Fitting a nanobody to an antibiotic biosynthesis monooxygenase

How does a binder grip a surface where oily, polar and charged groups lie side by side? That is the problem posed by this site on an antibiotic biosynthesis monooxygenase from Actinomycetes. Covering nonpolar side chains generally pays, but taking water away from polar ones costs energy unless they find new partners.

The target sequence is: MTFIQIVEMRSRNIDELRALYERWEQATEGTATLRRSILTQNRNDPHQVTIIAFFDSYEAAMQNSRLPETTALAGKAAALAEGPLAFHDLDVLDEHPGTTRVSP

The starting nanobody (VHH), 124 residues long, is: QVQLVESGGGLVQAGDSLRLACAASGITFSTYAMGWFRQAPGKEREYIARIIAFGGNTYYADSVKGRYTISRDNAKNTAYLQMNSLKPEDTANYYCAASKNYLGSDYPEDYDYWGQGTQVTVSS

A model of the two together, with the target as the first chain:
């Protein structure tokens, strides 16, 4: 079952968060179970950052969170945050393809 | 060598409170999720509570929600379980556990290190 982890945080240090992710990606090449990661900034509150991480399963996400490199990333991200990180662990129940403006 | 040492157990009366502590050594405590489990005679080990390594999120089994509070002090390498409104059904050996998975889980299999346990006995 596809699994999503959402991480919410406040930060003024988005460029540093990007650099952390790039170093993590390089360090975990060949061992990471992450399928996709999306970094977002709230349009109405630009220090509110939301990260959406995709995995093939809950087990794949847990394998990732046990990697020393991922623990280091989480700790460094927490140091760049103003206040605590908030985590949401989500099983994907259903997906629906969207339609485009150029005709379905 | 990793050690987790529980303390604070004992004999108490129904309705009393008790605070357990779990002192850790041999790990970088601040990067581990910490959990509490219990086992009554003849029963399987039961998940009670966990606290993640970052962000401060806490999670509780339904059987103890509202009565128990898990916390941690990274400066002292210690996790705590505050148990209030104790019932005879809470009588068990209480174990702390540490996981390399910084998020921990409800499952004992996801924990890498375990303490020896501390007995809590609640008389009616």
């Amino acid at each position: 079952m596809t699994f999503i982890q959402i991480v919410e945080m406040r930060s003024r240090n988005i460029d540093e968060l990007r650099a952390l992710y790039e170093r993590w990606e390089q360090a975990t090449e060949g061992t990471a179970t992450l399928r996709r990661s999306i970094l977002t900034q709230n349009r109405n509150d630009p220090h509110q950052v939301t990260i959406i991480a995709f995995f093939d399963s809950y087990e794949a996400a847990m394998q990732n969170s046990r990697l020393p490199e991922t623990t280091a990333l989480a700790g460094k991200a927490a140091a760049l945050a103003e206040g605590p990180l908030a985590f949401h662990d989500l099983d994907v129940l259903d997906e629906h393809p969207g339609t485009t403006r150029v005709s379905p | 060598q990793v050690q987790l040492v529980e303390s604070g157990g004992g004999l108490v009366q129904a309705g009393d409170s008790l605070r357990l502590a779990c002192a850790a050594s041999g790990i970088t405590f601040s990067t581990y999720a910490m959990g509490w489990f219990r086992q009554a005679p003849g029963k399987e080990r039961e998940y009670i509570a966990r606290i993640i390594a970052f962000g401060g999120n806490t999670y509780y089994a339904d059987s103890v929600k509202g009565r128990y509070t898990i916390s941690r002090d990274n400066a002292k390498n210690t996790a705590y379980l505050q148990m209030n409104s104790l019932k005879p059904e809470d009588t068990a050996n209480y174990y702390c556990a540490a996981s390399k998975n910084y998020l921990g889980s409800d499952y004992p299999e996801d924990y890498d290190y375990w303490g020896q346990g501390t007995q809590v006995t609640v008389s009616s």

All structures here, and all verdicts on whether binding rises, falls or holds, are computed rather than measured. Numbering is sequential along each chain and follows no antibody scheme. Each step edits the template, meaning the best nanobody so far, and residues belong to the nanobody unless called the target's.

In CDR3, Y102 rests against target S65, A74 and F87, and L103 also meets that phenylalanine. How do Y102N and L103E together affect the bound state? It is predicted to be greatly destabilised, and no reliable pose emerges. Replacing two largely nonpolar side chains with an amide and an acid probably spoils their packing.

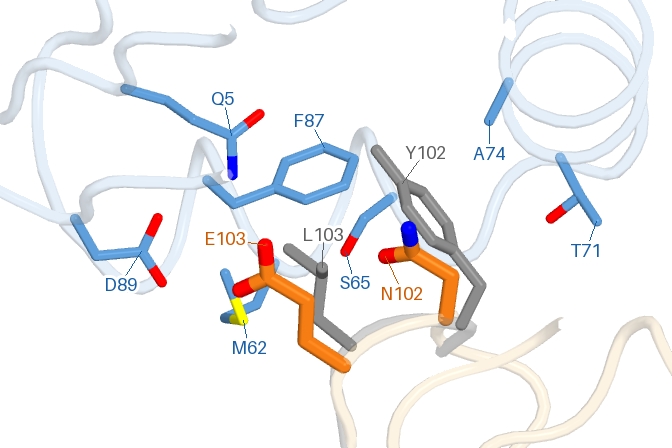
Y102N and L103E overlaid on the template's pose near target S65, A74 and F87, with old side chains gray, new ones orange and target residues blue. Only one of the repeated predictions is pictured each time, with dashes for its possible hydrogen bonds; a bond that most other predictions lack is treated as absent in the text.

In CDR2, F54 covers target T71, A74 and G75, while G55 grazes target P84 and L85. Is complex formation favoured or disfavoured by F54L with G55S? Strongly disfavoured, in the prediction, which cannot place the nanobody with confidence. Leucine may cover the helix less well than a flat ring, or position 55 may need glycine.

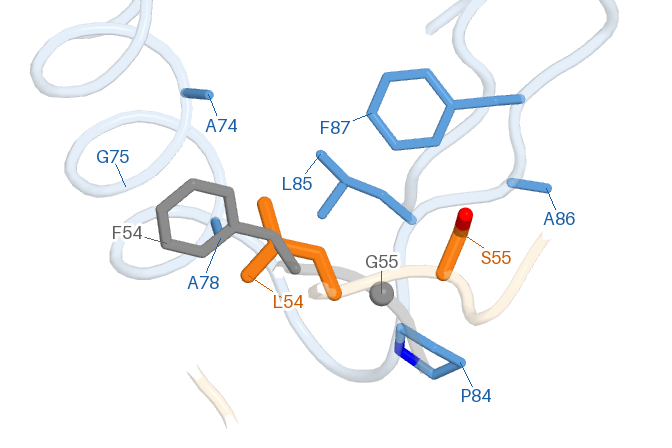
F54L and G55S beside target A74, G75, P84 and L85.

D112 in CDR3 forms a salt bridge with target R66. Which way does D112T shift affinity? Downward; predicted affinity drops. Threonine finds no lasting contact, D110 loses its backbone hydrogen bond to target R66, and F54 stops packing against target T71. The charge pair seems to steady more than its immediate surroundings.

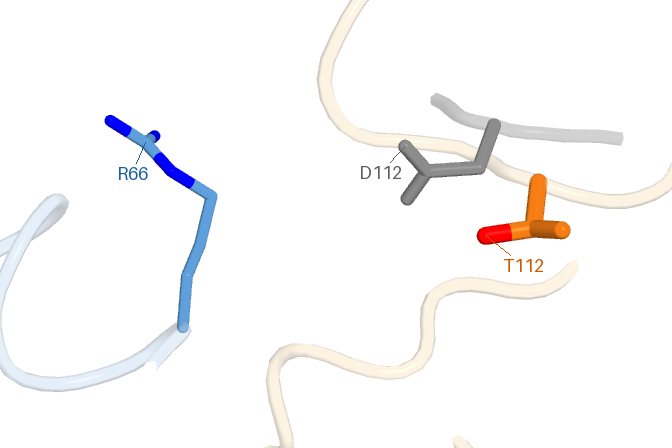
D112T beside target R66.

T31 in CDR1 only brushes target T71. What is the expected outcome of T31F? Probably improved binding, and this variant becomes the template. F31 packs against target T71, as does Y102, which also gains a backbone-to-backbone hydrogen bond with target S65. The larger nonpolar side chain may help seat both loops on the helical surface.

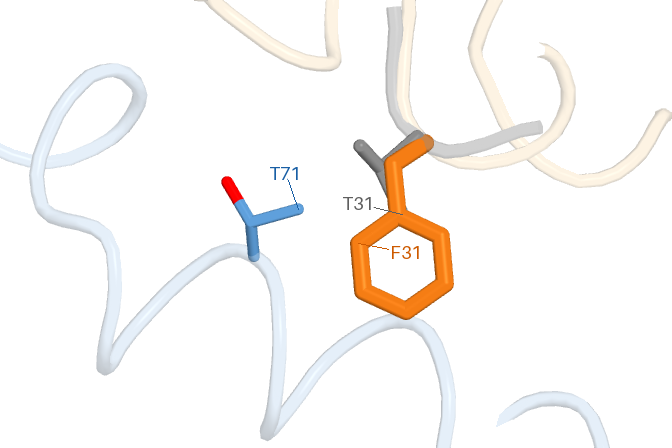
T31F beside target T71.

Y107 in CDR3 now leans on target Y58. How does predicted affinity change with Y107Q? It holds about steady, and the template keeps tyrosine. Glutamine makes no stable contact, and the hydrogen bond between Y102 and target S65 disappears, so neither that bond nor the ring contact seems decisive here.

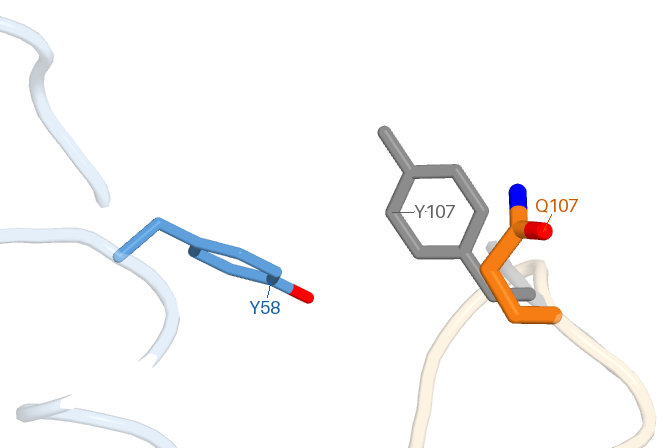
Y107Q beside target Y58.

In CDR3, N101 lies against target S65 and R66, and L103 against target F87. Do N101S and L103G give the target a stronger partner than the template? No, a far weaker one is predicted, with no dependable pose. Both edits shorten side chains and probably leave gaps, though their effects cannot be separated.

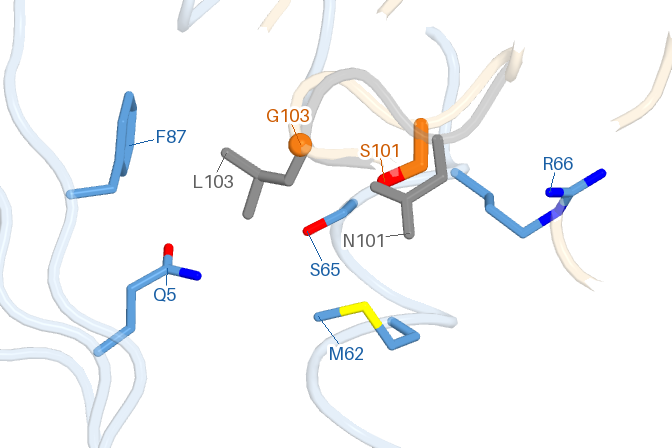
N101S and L103G overlaid on the template's pose near target S65, R66 and F87.

G55 has no lasting contact in this template, whereas L103 meets target F87. What do G55N and L103R do to the bound state? The modelled complex is severely destabilised and its arrangement becomes uncertain. A charge beside the target's phenylalanine may be costly, but losing the glycine could also explain the result.

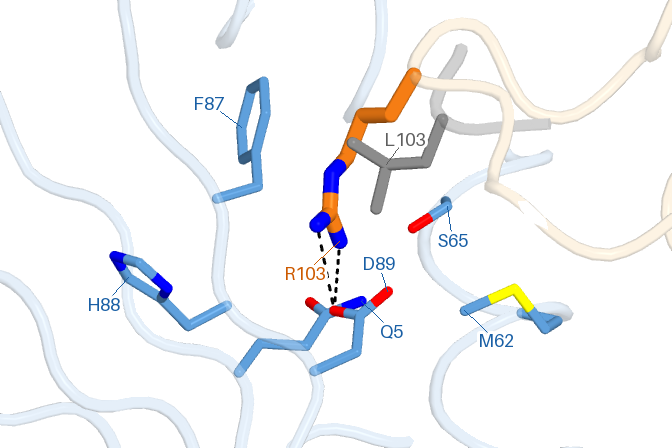
L103R among target Q5, M62, F87 and D89.

Y102 bonds to the backbone of target S65 and packs against target S65, T70, T71 and A74, while D112 pairs with target R66. Do Y102R and D112E favour complex formation? They are predicted to disfavour it heavily, leaving no trustworthy pose. Since glutamate keeps the negative charge, suspicion falls on the lost aromatic ring, although this step does not isolate it.

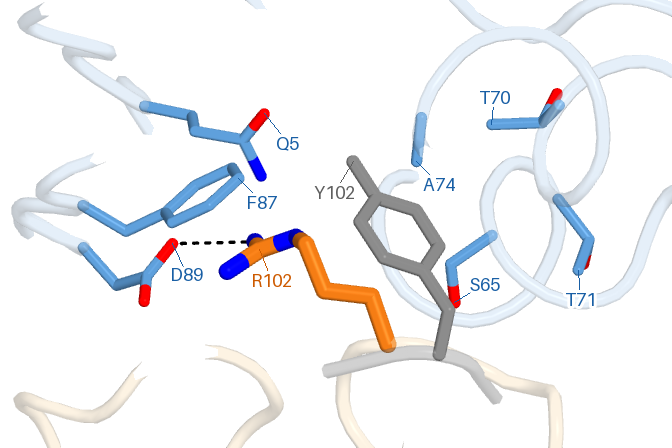
Y102R among target S65, T70, T71 and A74.

With G55 making no steady contact and L103 resting on target F87, in which direction do G55L and L103Q move affinity? Steeply downward, by prediction, and the nanobody has no clear placement. Glutamine is uncharged, so charge cannot be the explanation here. Its polarity, the bulk added at position 55, or both may be responsible.

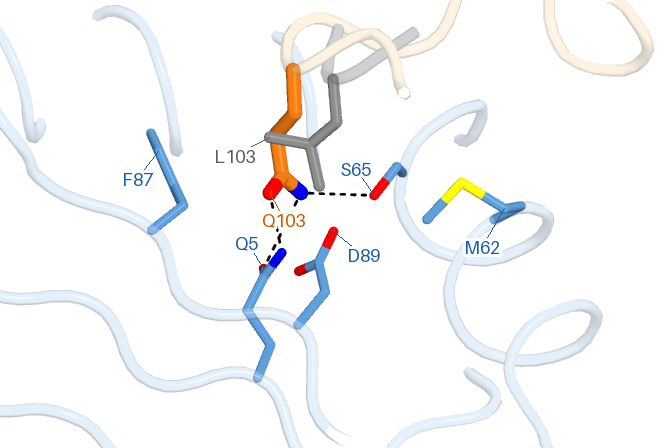
L103Q near target M62, S65 and F87.

K100 in CDR3 skims target S65, R66 and T71. What should be expected from K100P? Probably diminished binding, in the computed comparison. Proline does pack against target R66, so the contacts do not explain the loss. Its ring may restrict the backbone leading into N101 and Y102.

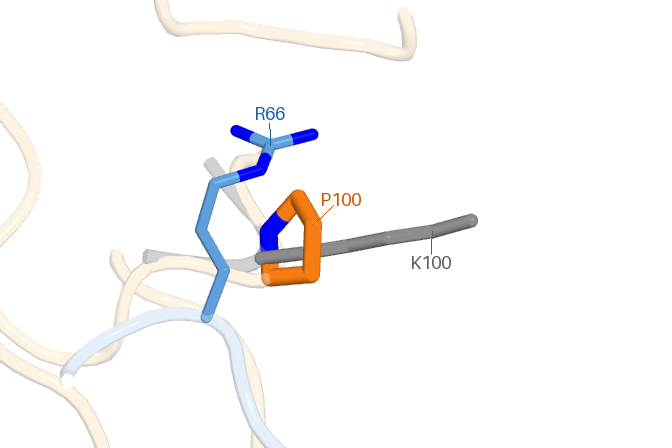
K100P beside target R66.

S99 in CDR3 just reaches target R66, and K100 lightly touches target S65, R66 and T71. What happens to predicted affinity with S99D and K100R? It falls sharply, and no convincing pose remains. Such faint original contacts offer little explanation, but a new charge and a bulkier neighbour may disturb the loop's shape.

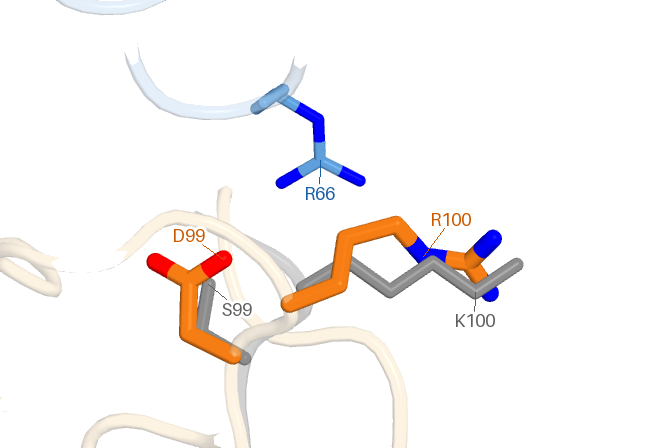
S99D and K100R overlaid on the template's pose near target R66.

F31 sits against target T71. Would F31P offer the target a stronger partner? No, a weaker one is predicted. Proline scarcely reaches that threonine, and Y102 loses its backbone bond to target S65. Much of what T31F brought is undone, plausibly through poorer packing or a constrained CDR1.

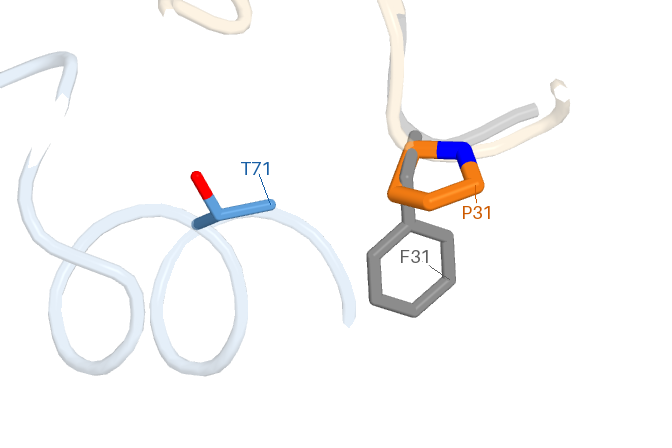
F31P beside target T71.

D110 in CDR3 makes a backbone hydrogen bond to target R66. How is the bound state affected by D110E? Its computed stability is essentially unaltered, so the template keeps aspartate. E110 forms a salt bridge with the arginine in place of the hydrogen bond, apparently an even trade.

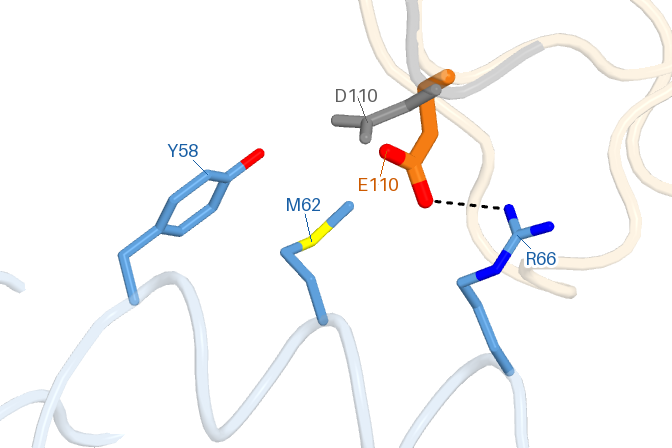
D110E near target Y58, M62 and R66.

Y102 spans target S65, T70, T71 and A74, with a backbone bond to the serine. Is complex formation favoured by Y102T alone? It is strongly disfavoured in the model, with no credible pose. Threonine probably cannot cover the surface that the ring does. A need for tyrosine's shape would also fit the earlier variants carrying asparagine and arginine.

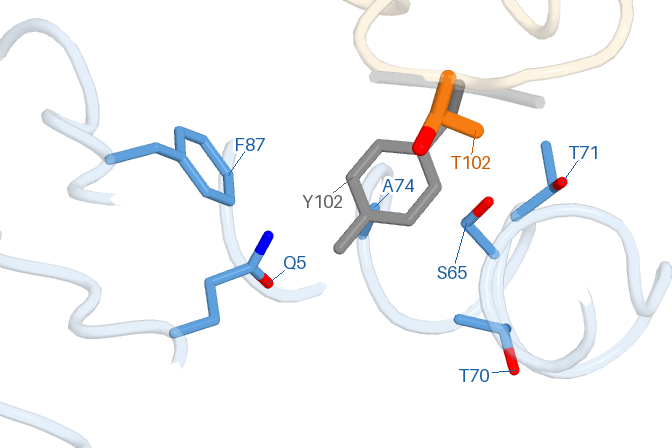
Y102T among target S65, T70, T71 and A74.

G55 lies near the target's P84 and L85 loop without steadily touching it. Which way does G55N alone shift affinity? Far downward, in the prediction, and the pose becomes unreliable. Lost contacts cannot explain this; CDR2 may need glycine's backbone freedom or lack room for a side chain. Either would fit the serine and leucine variants too, so the edits paired with them, or with asparagine, cannot be judged separately.

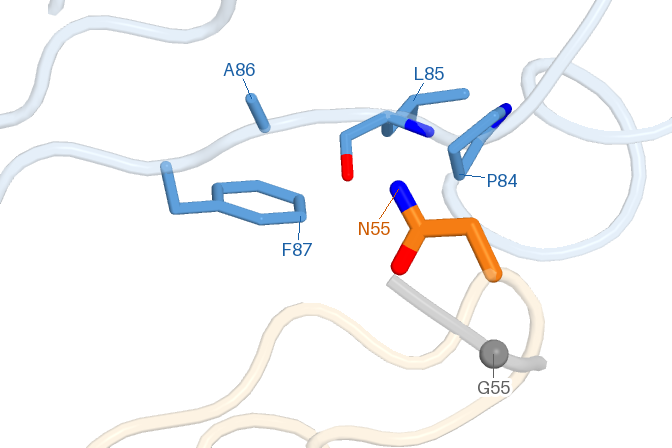
G55N overlaid on the template's pose near target P84, L85, A86 and F87.

F31 presses on target T71, while N57 in CDR2 grazes target L85, A86 and F87. What is the expected outcome of F31I with N57V? Probably improved binding, and both edits enter the template. I31 touches target T71 only lightly, but V57 packs against target F87. A nonpolar neighbour for that ring is a plausible source of the gain, though neither edit is tested alone.

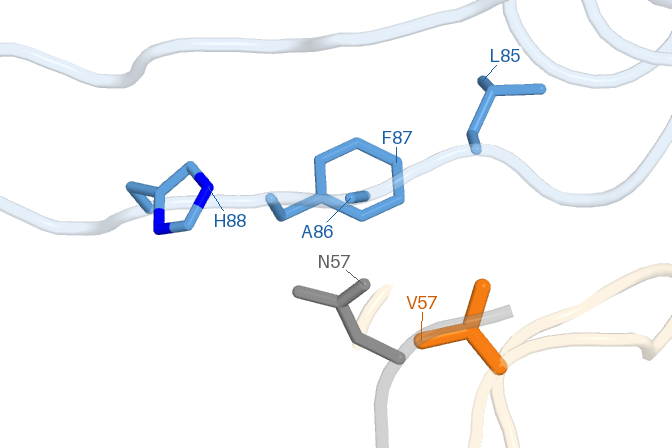
N57V beside target L85, A86 and F87.

D110 now packs against target M62 as well as making its backbone bond to target R66. How does predicted affinity respond to D110E in this setting? It rises, and the edit joins the template. E110 keeps both contacts and adds a salt bridge to the arginine. Elsewhere, Y107 regains target Y58 and F54 loses target A74. The longer acid now supplements the hydrogen bond that it previously replaced, which may explain why the same edit fares differently.

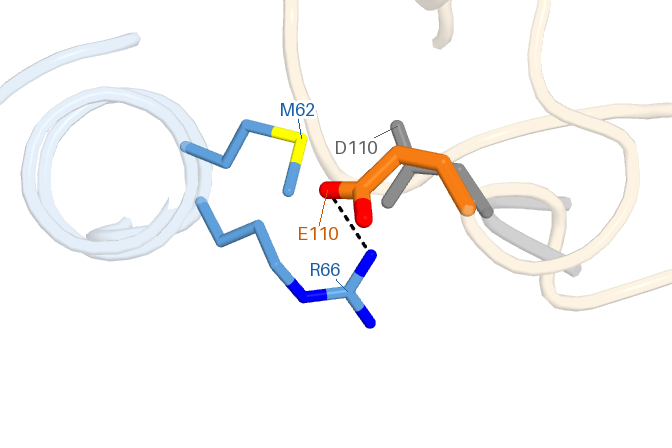
D110E beside target M62 and R66.

Y102 retains its backbone bond to target S65 and its packing along target T70, T71 and A74, and L103 still meets target F87. Do Y102W and L103G make a stronger partner? No, a much weaker one is predicted, without a well-defined pose. Tryptophan may be too large for tyrosine's place, while glycine removes the side chain that covered the phenylalanine.

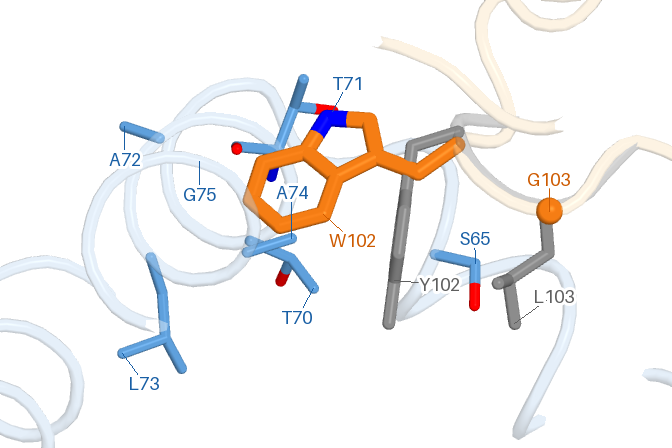
Y102W and L103G overlaid on the template's pose near target S65, T70, T71 and A74.

K100 still only brushes target S65, R66 and T71. What does K100P do to the bound state of this template? It is again predicted to be destabilised, so lysine stays. Proline once more packs against target R66, and the repeated loss suggests a cost within the loop that this contact cannot repay.

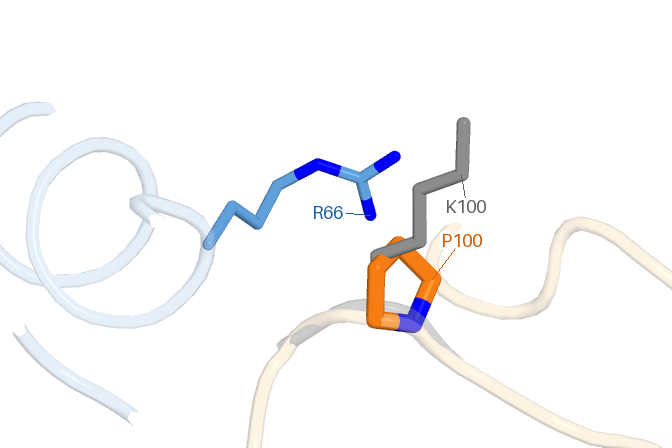
K100P beside target R66.

The best design overall carries T31I, N57V and D110E relative to the start. It is predicted to bind far better than the starting nanobody, with moderate confidence in the modelled interface.

Its sequence is: QVQLVESGGGLVQAGDSLRLACAASGITFSIYAMGWFRQAPGKEREYIARIIAFGGVTYYADSVKGRYTISRDNAKNTAYLQMNSLKPEDTANYYCAASKNYLGSDYPEEYDYWGQGTQVTVSS

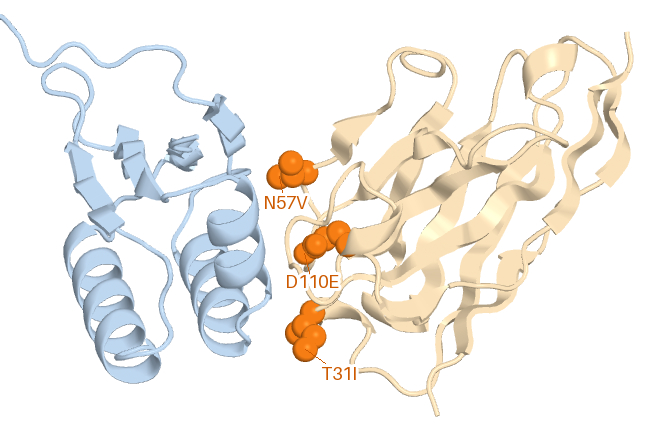
The whole final complex, with the target pale blue, the nanobody pale orange and the side chains that differ from the start as orange spheres.

What, then, does this target want from a binder? On its helical surface, the predictions favour aromatic rings: Y102 across target S65, T70, T71 and A74, and F54 over target T71 and G75, supported by a nonpolar isoleucine or phenylalanine at position 31. At target F87 they favour the aliphatic pair V57 and L103, although these positions, like 54, are only ever edited alongside others. Around target R66 they favour two acids, E110 and D112, with N101 packed nearby. Y107 appears more negotiable.

The predictions argue against replacing Y102 or G55, removing the charge at 112, and putting proline at 31 or 100. Less directly, they argue against polar residues or glycine at 103 and the pairing of S99D with K100R. They favour adding nonpolar packing and complementary charge while sparing the residues that seem to shape the loops, even where those hardly reach the target.